Researcher: The target is an ArsR family transcriptional regulator.

Target sequence: MDVFEAVAEPHRRALLDLLVERERAAGELVACLPDLSQPAVSRHLRILREVGLVEMRPDGQRRMYALRADGLVEIDEWISRYRRYWPTHLDAIERHLADTHGTEKGVQKP

Starting binder: MSEEERIEKVAELIEKMGGEAAKSLLLFFEIYLILRRLEKRKDPSERNRKAKERIKERHPDVFERFDRILERVGQ

This is the structural model for those sequences.
């Protein structure tokens, strides 16, 4: 799975959110995502480790997971080759939002 | 609209553009979200703080534009 797909999935984003706050045990992460089975959470964590965003450290019988901040820098460095194209994409998003909101916002209805 | 719904909407808008440039922007949007959450911490690690600063220095306009986009998408 490539890194783009790895971070697009909502549950993987939720796991990253939890790990931004602090290092957490695998069981704690499973408890925080009750709509997922333990194997599903473990699969998501493996994917995040493989793309370099999460690291795992054994602590006795526990598996401790943490955000890998250096992974963020490495990914950003890699994708920066595309950044010259981003203003055009951001322009398109902003125009889309202006088209859908500006018309309604410019007219106040009683 | 909840923050989660706004985030998902922005991700959808980027994803629908297609191509490698859009994929890279979507990935940066995820990095931006992580860094935005790191800013809310009262006592971030030095490593996390330095990583955030290095990334923000490379993309100063993009952070501001995403801030505005997220604000507008829920309105």
């Amino acid at each position: 799975m490539d890194v783009f797909e790895a971070v697009a999935e909502p549950h993987r984003r939720a796991l990253l959110d939890l790990l931004v706050e602090r290092e957490r045990a695998a069981g704690e992460l499973v408890a925080c995502l009750p709509d997922l089975s333990q194997p599903a959470v473990s699969r998501h964590l493996r994917i995040l480790r493989e793309v370099g965003l999460v690291e795992m450290r054994p602590d006795g019988q526990r598996r401790m997971y943490a955000l890998r901040a250096d992974g963020l820098v490495e990914i950003d460095e890699w994708i920066s080759r595309y950044r010259r194209y981003w203003p055009t994409h951001l322009d398109a998003i902003e125009r889309h939002l202006a088209d859908t909101h500006g018309t309604e916002k410019g007219v106040q209805k009683p | 609209m909840s923050e989660e719904e706004r985030i998902e909407k922005v991700a959808e808008l980027i994803e629908k553009m297609g191509g490698e440039a859009a994929k890279s922007l979507l990935l940066f949007f995820e990095i931006y979200l992580i860094l935005r959450r790191l800013e809310k911490r009262k006592d971030p690690s030095e490593r996390n703080r330095k990583a955030k600063e290095r990334i923000k220095e490379r993309h100063p306009d993009v952070f501001e534009r995403f801030d505005r986009i997220l604000e507008r998408v829920g309105q």

Modeller: All structures here are computed, and the effect of each change is inferred from those predictions rather than measured.

Researcher: The first step is L27E. In the binder's second helix, L27 packs against the target's V3, F4, V7, I75 and I79. Does the change improve recognition?

Modeller: No, predicted recognition worsens. Of those partners, glutamate keeps only F4 and I79. A charge is probably a poor substitute for leucine in such a nonpolar patch.

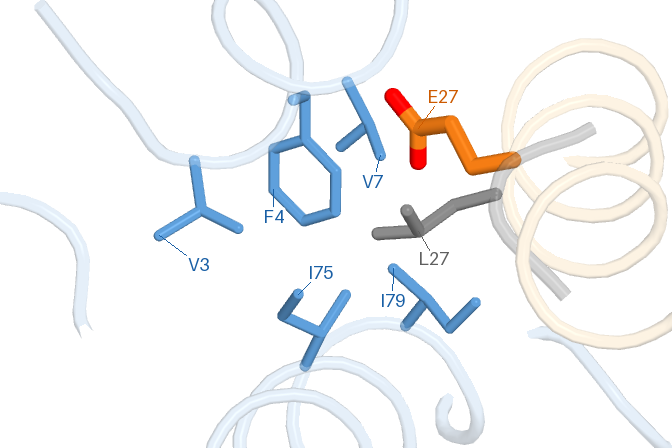
L27E beside target V3, F4, V7, I75 and I79, with the old side chain gray, the new one orange and target residues blue. In every panel, a dashed line is a polar contact in that particular model; the text counts only contacts that most of the models share.

Researcher: M17, in the binder's first helix, lies against target H89, A92 and I93. I'm worried M17D might wreck binding. Should I be?

Modeller: No, it seems to leave modelled binding alone. The short aspartate only grazes H89, so methionine's packing appears dispensable.

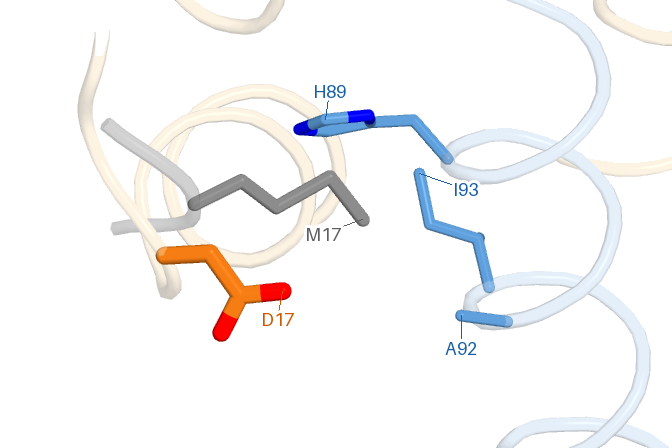
M17D with target H89, A92 and I93.

Researcher: Back to the binder's L27 and its nonpolar patch. Does L27R reduce affinity?

Modeller: Yes, predicted affinity decreases. Like glutamate, arginine holds on to target F4 and I79 but loses V3, V7 and I75. Both charges fare badly, suggesting the site needs a hydrophobic side chain.

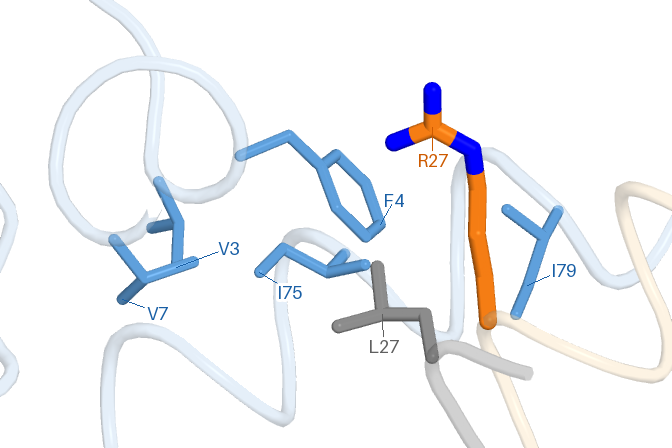
L27R with target V3, F4, V7, I75 and I79.

Researcher: A51, in the binder's third helix, touches target A69. Does A51M improve recognition?

Modeller: No, computed recognition is unaffected. Methionine reaches on to target L72 and V73, but the binder's I55 already covers those, which may be why it adds little.

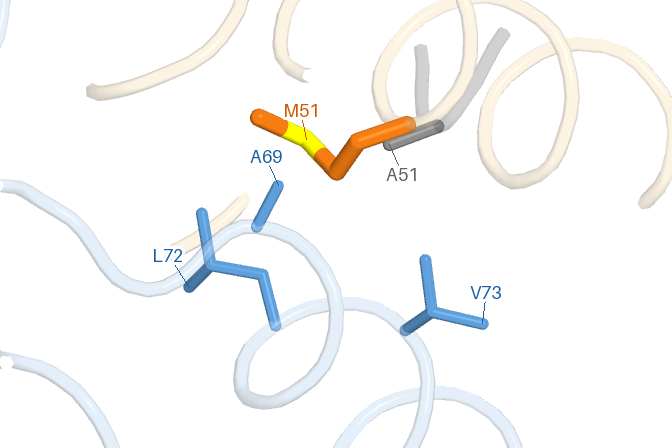
A51M with target A69, L72 and V73.

Researcher: The binder's S24, in helix two, sits against target F4, I79, Y82 and W86, and hydrogen bonds to W86. Should I worry about S24N?

Modeller: Yes, binding is predicted to worsen. Asparagine makes no stable contact with the target, and some packing by the binder's E30 and I31 goes too. Serine probably fits a space too tight for the larger amide.

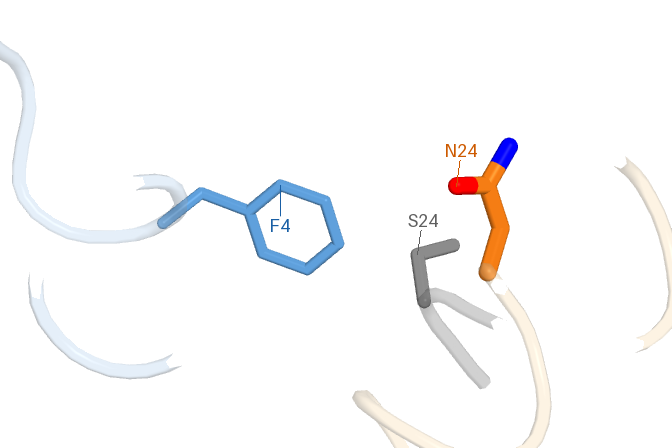
S24N near target F4, with the old binder laid onto the new pose.

Researcher: Does S24E, replacing that same hydrogen-bonding serine, lower affinity?

Modeller: Yes, predicted affinity falls sharply, and the binder has no reliable placement, so I can't assign new contacts. Glutamate would bring both bulk and charge into a snug, largely aromatic site, which could explain why it fares worse than asparagine.

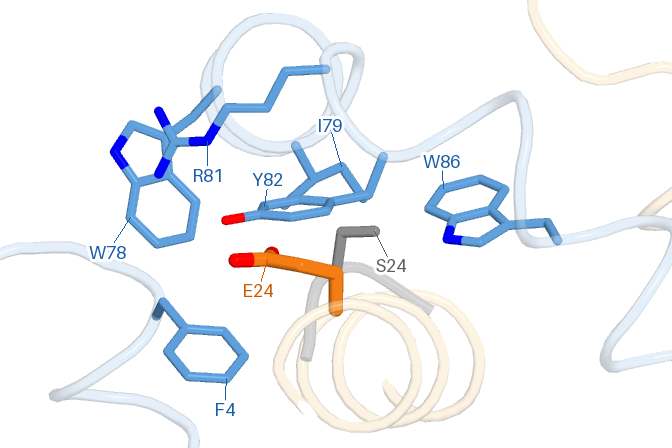
S24E with target F4, W78, I79, R81, Y82 and W86.

Researcher: In the binder's fourth helix, R65 rests on target L90 and forms salt bridges with D91 and E94. Does R65Q give better recognition?

Modeller: No, the prediction is essentially unchanged. Glutamine still rests on L90 and hydrogen bonds to both acids, while the binder's R72 picks up a salt bridge to E94. Together these may compensate.

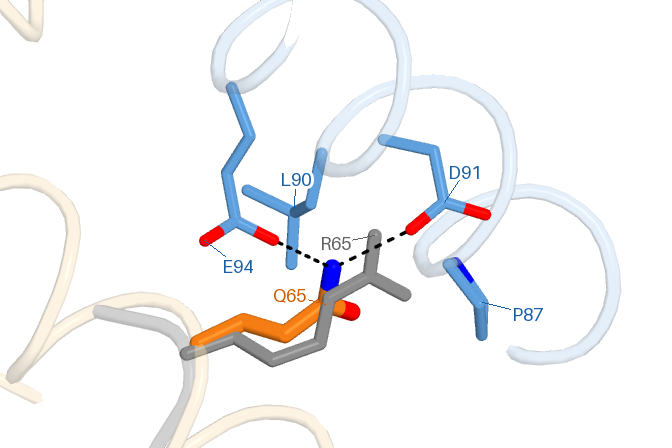
R65Q with target P87, L90, D91 and E94.

Researcher: The parent still has M17 against target H89, A92 and I93. Could M17Q wreck binding?

Modeller: No, it is predicted to enhance it. Glutamine gives up A92 and I93, but packs against H89 and hydrogen bonds to both its side chain and its backbone. The amide seems to have the reach and the hydrogen donor that aspartate lacks. The M17Q design becomes the parent.

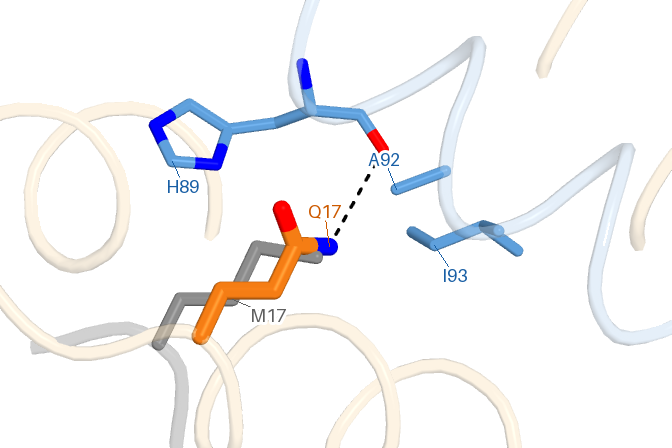
M17Q with target H89, A92 and I93.

Researcher: F28, in the binder's second helix, packs against target I79 and W86. Does F28N reduce affinity?

Modeller: Yes, modelled affinity drops. Asparagine still touches both and adds a hydrogen bond to target D76, but that apparently cannot replace the broad nonpolar face of a ring.

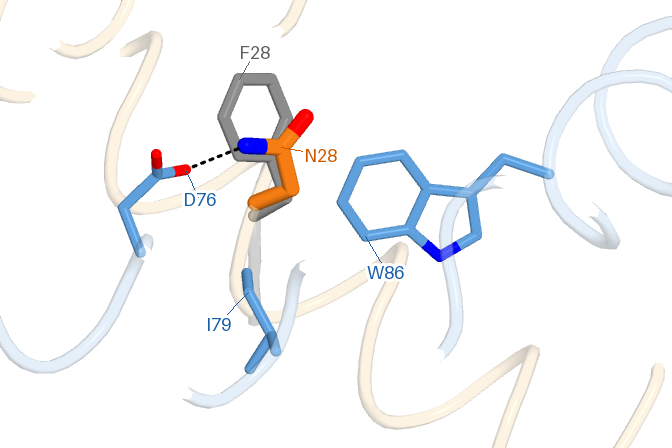
F28N with target D76, I79 and W86.

Researcher: The binder's L13, in helix one, contacts target I93 and H96. Is recognition better with L13M?

Modeller: No, it is predicted to stay about level. Methionine keeps both and reaches target L97, while the binder's I14 loses touch with I93. It looks like an even hydrophobic trade.

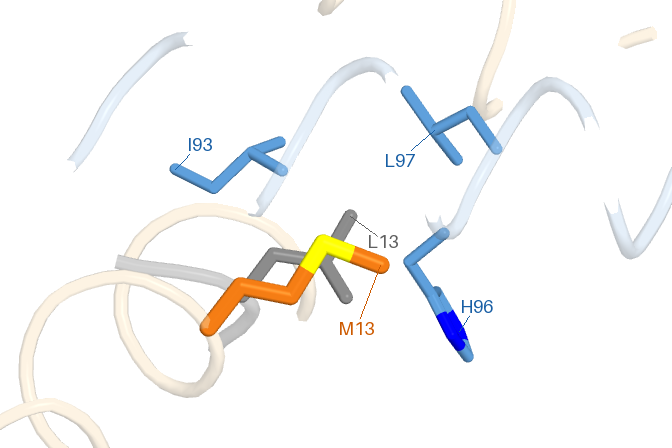
L13M with target I93, H96 and L97.

Researcher: In the parent, I34 on helix two packs against target L72. Is I34V a threat to binding?

Modeller: Yes, binding is expected to weaken. Yet valine touches target V20 and L67 as well as L72, so the contacts don't explain the loss.

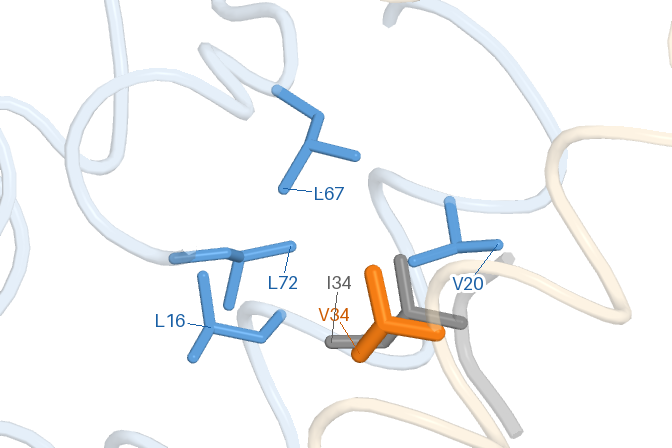
I34V with target L16, V20, L67 and L72.

Researcher: A21, early in the binder's second helix, lies against target Y85. Does A21T cost affinity?

Modeller: No, predicted affinity holds steady. Threonine keeps Y85 and adds packing and a hydrogen bond with target H89. The binder's Q17 already engages that histidine, so perhaps there is little left to gain.

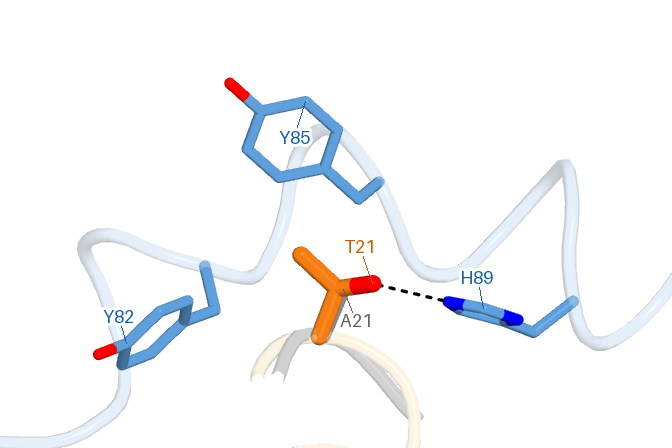
A21T with target Y82, Y85 and H89.

Researcher: The binder's last residue, Q75, only brushes target H101 and E104. Does Q75T improve recognition?

Modeller: No, modelled recognition stays about the same. The new residue hydrogen bonds to H101 through its backbone, but a chain end is probably too mobile for that to count for much.

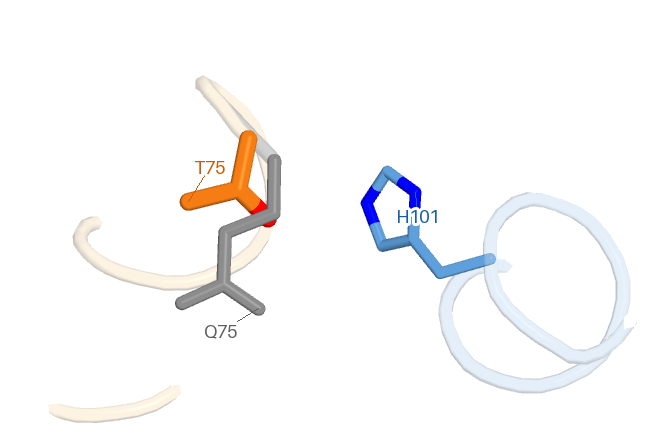
Q75T with target H101.

Researcher: E30, in the binder's second helix, touches target V7 and forms a salt bridge with R13. I'm worried about E30W. Should I be?

Modeller: No, binding is predicted to strengthen. The salt bridge goes, but tryptophan packs against both V7 and R13. Its broad ring can cover a valine and lie along an arginine, plausibly gaining more than an exposed ion pair provides. The parent now carries M17Q+E30W.

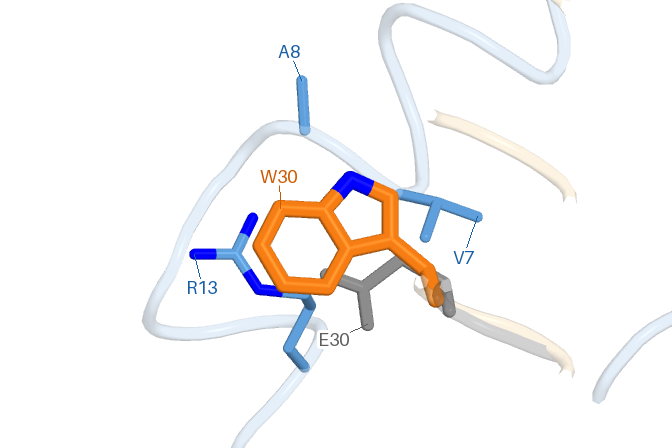
E30W with target V7, A8 and R13.

Researcher: R72, in the binder's fourth helix, grazes target L97 and H101. Does R72L reduce affinity?

Modeller: No, computed affinity seems steady. Leucine is just as loosely engaged with them, so this position looks peripheral.

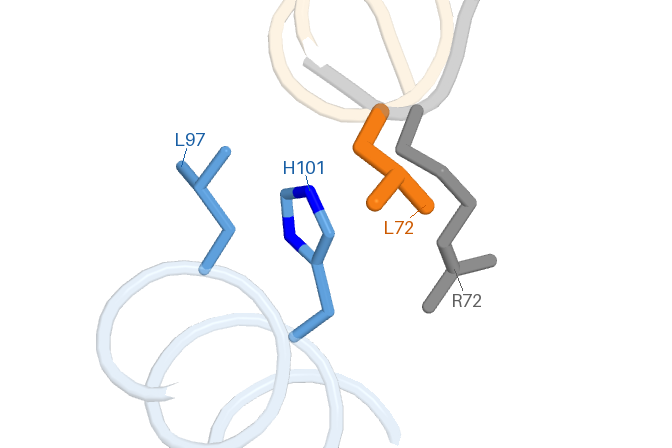
R72L with target L97 and H101.

Researcher: The binder's L25, in helix two, packs against target W86 and L90. Does L25E confer better recognition?

Modeller: No, recognition worsens in the prediction. Glutamate keeps W86 and hydrogen bonds to target H89, but both it and the binder's V62 lose contact with L90. The charge likely disrupts a hydrophobic cluster, and the new bond doesn't repay that.

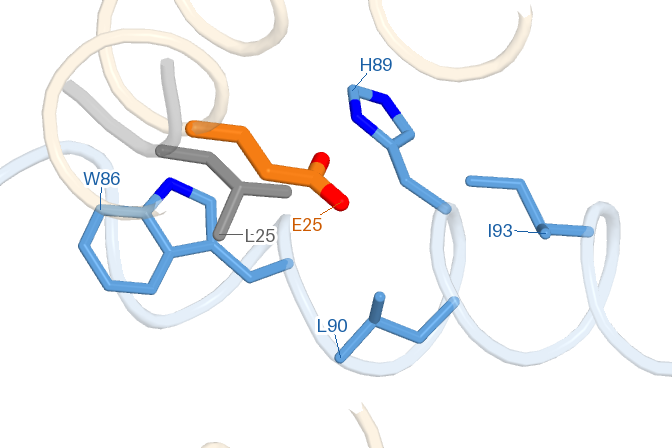
L25E with target W86, H89, L90 and I93.

Researcher: The parent's I34 still rests on target L72. Might I34W wreck binding?

Modeller: No, it leaves predicted binding about where it is. Tryptophan spreads over target V7, R13, L16, V20 and L72 and hydrogen bonds to target D17, so there is evidently room. As with valine, though, touching more residues brings no gain, and isoleucine stays.

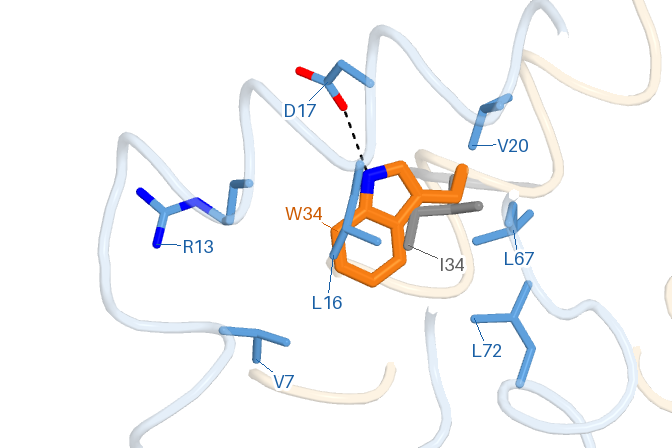
I34W with target V7, R13, L16, D17, V20, L67 and L72.

Researcher: R47, in the binder's third helix, forms salt bridges with target E55 and D70. Does R47E lower affinity?

Modeller: No, affinity looks unchanged in the model. Glutamate loses those bridges and merely skims target A69. They may be exposed to water, where ion pairs often contribute little.

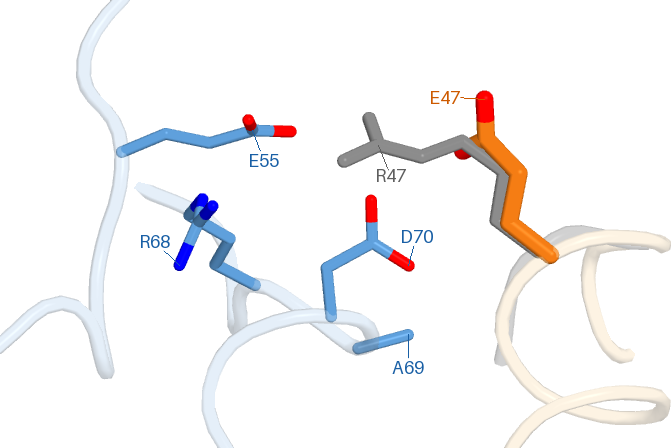
R47E with target E55, R68, A69 and D70.

Researcher: V73, near the end of the binder's fourth helix, packs against target L97. Does V73A improve recognition?

Modeller: No, predicted recognition is unaffected. Alanine hardly reaches L97, suggesting this outer contact is expendable.

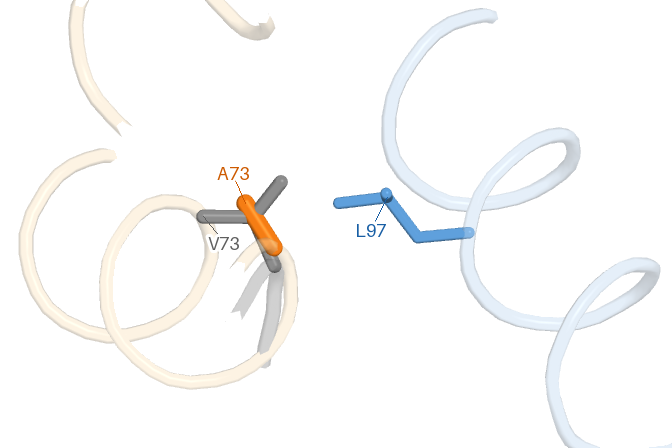
V73A with target L97.

Researcher: Which design is best overall?

Modeller: The one with M17Q+E30W, which is predicted to bind far better than the start and has a well-defined modelled interface.

Final binder: MSEEERIEKVAELIEKQGGEAAKSLLLFFWIYLILRRLEKRKDPSERNRKAKERIKERHPDVFERFDRILERVGQ

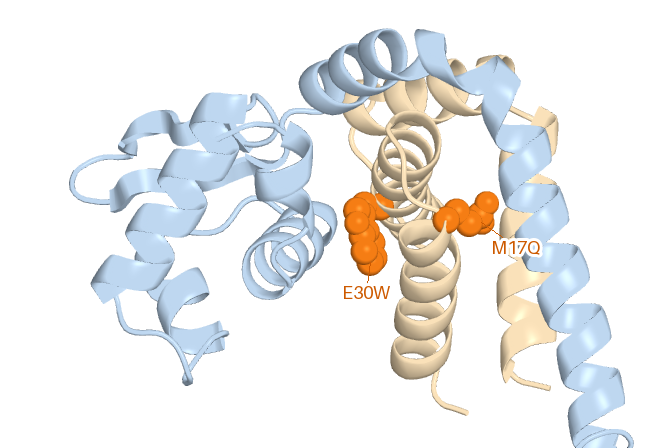
The final complex, with the target pale blue, the binder pale orange and the side chains of M17Q and E30W as orange spheres.

Researcher: What does this target want from a binder?

Modeller: The predictions favor a hydrophobic core on the binder's second helix: L25 against target W86 and L90, L27 in the patch around target F4, V7 and I75, and F28 against target I79 and W86. They disfavor charge at binder positions 25 and 27, and a small polar residue at 28, even when a hydrogen bond comes with the change. Binder position 24 does best with the small serine that bonds to target W86, so avoid asparagine and especially glutamate there. At binder position 34, isoleucine or tryptophan is preferred to valine.

Around that core, they favor glutamine at binder position 17 to hydrogen bond with target H89, and tryptophan at 30 to cover target V7 and R13. Binder positions 13, 21, 47, 51, 65, 72, 73 and 75 tolerate the changes tried without benefiting, so extra contacts alone are a poor guide to predicted binding.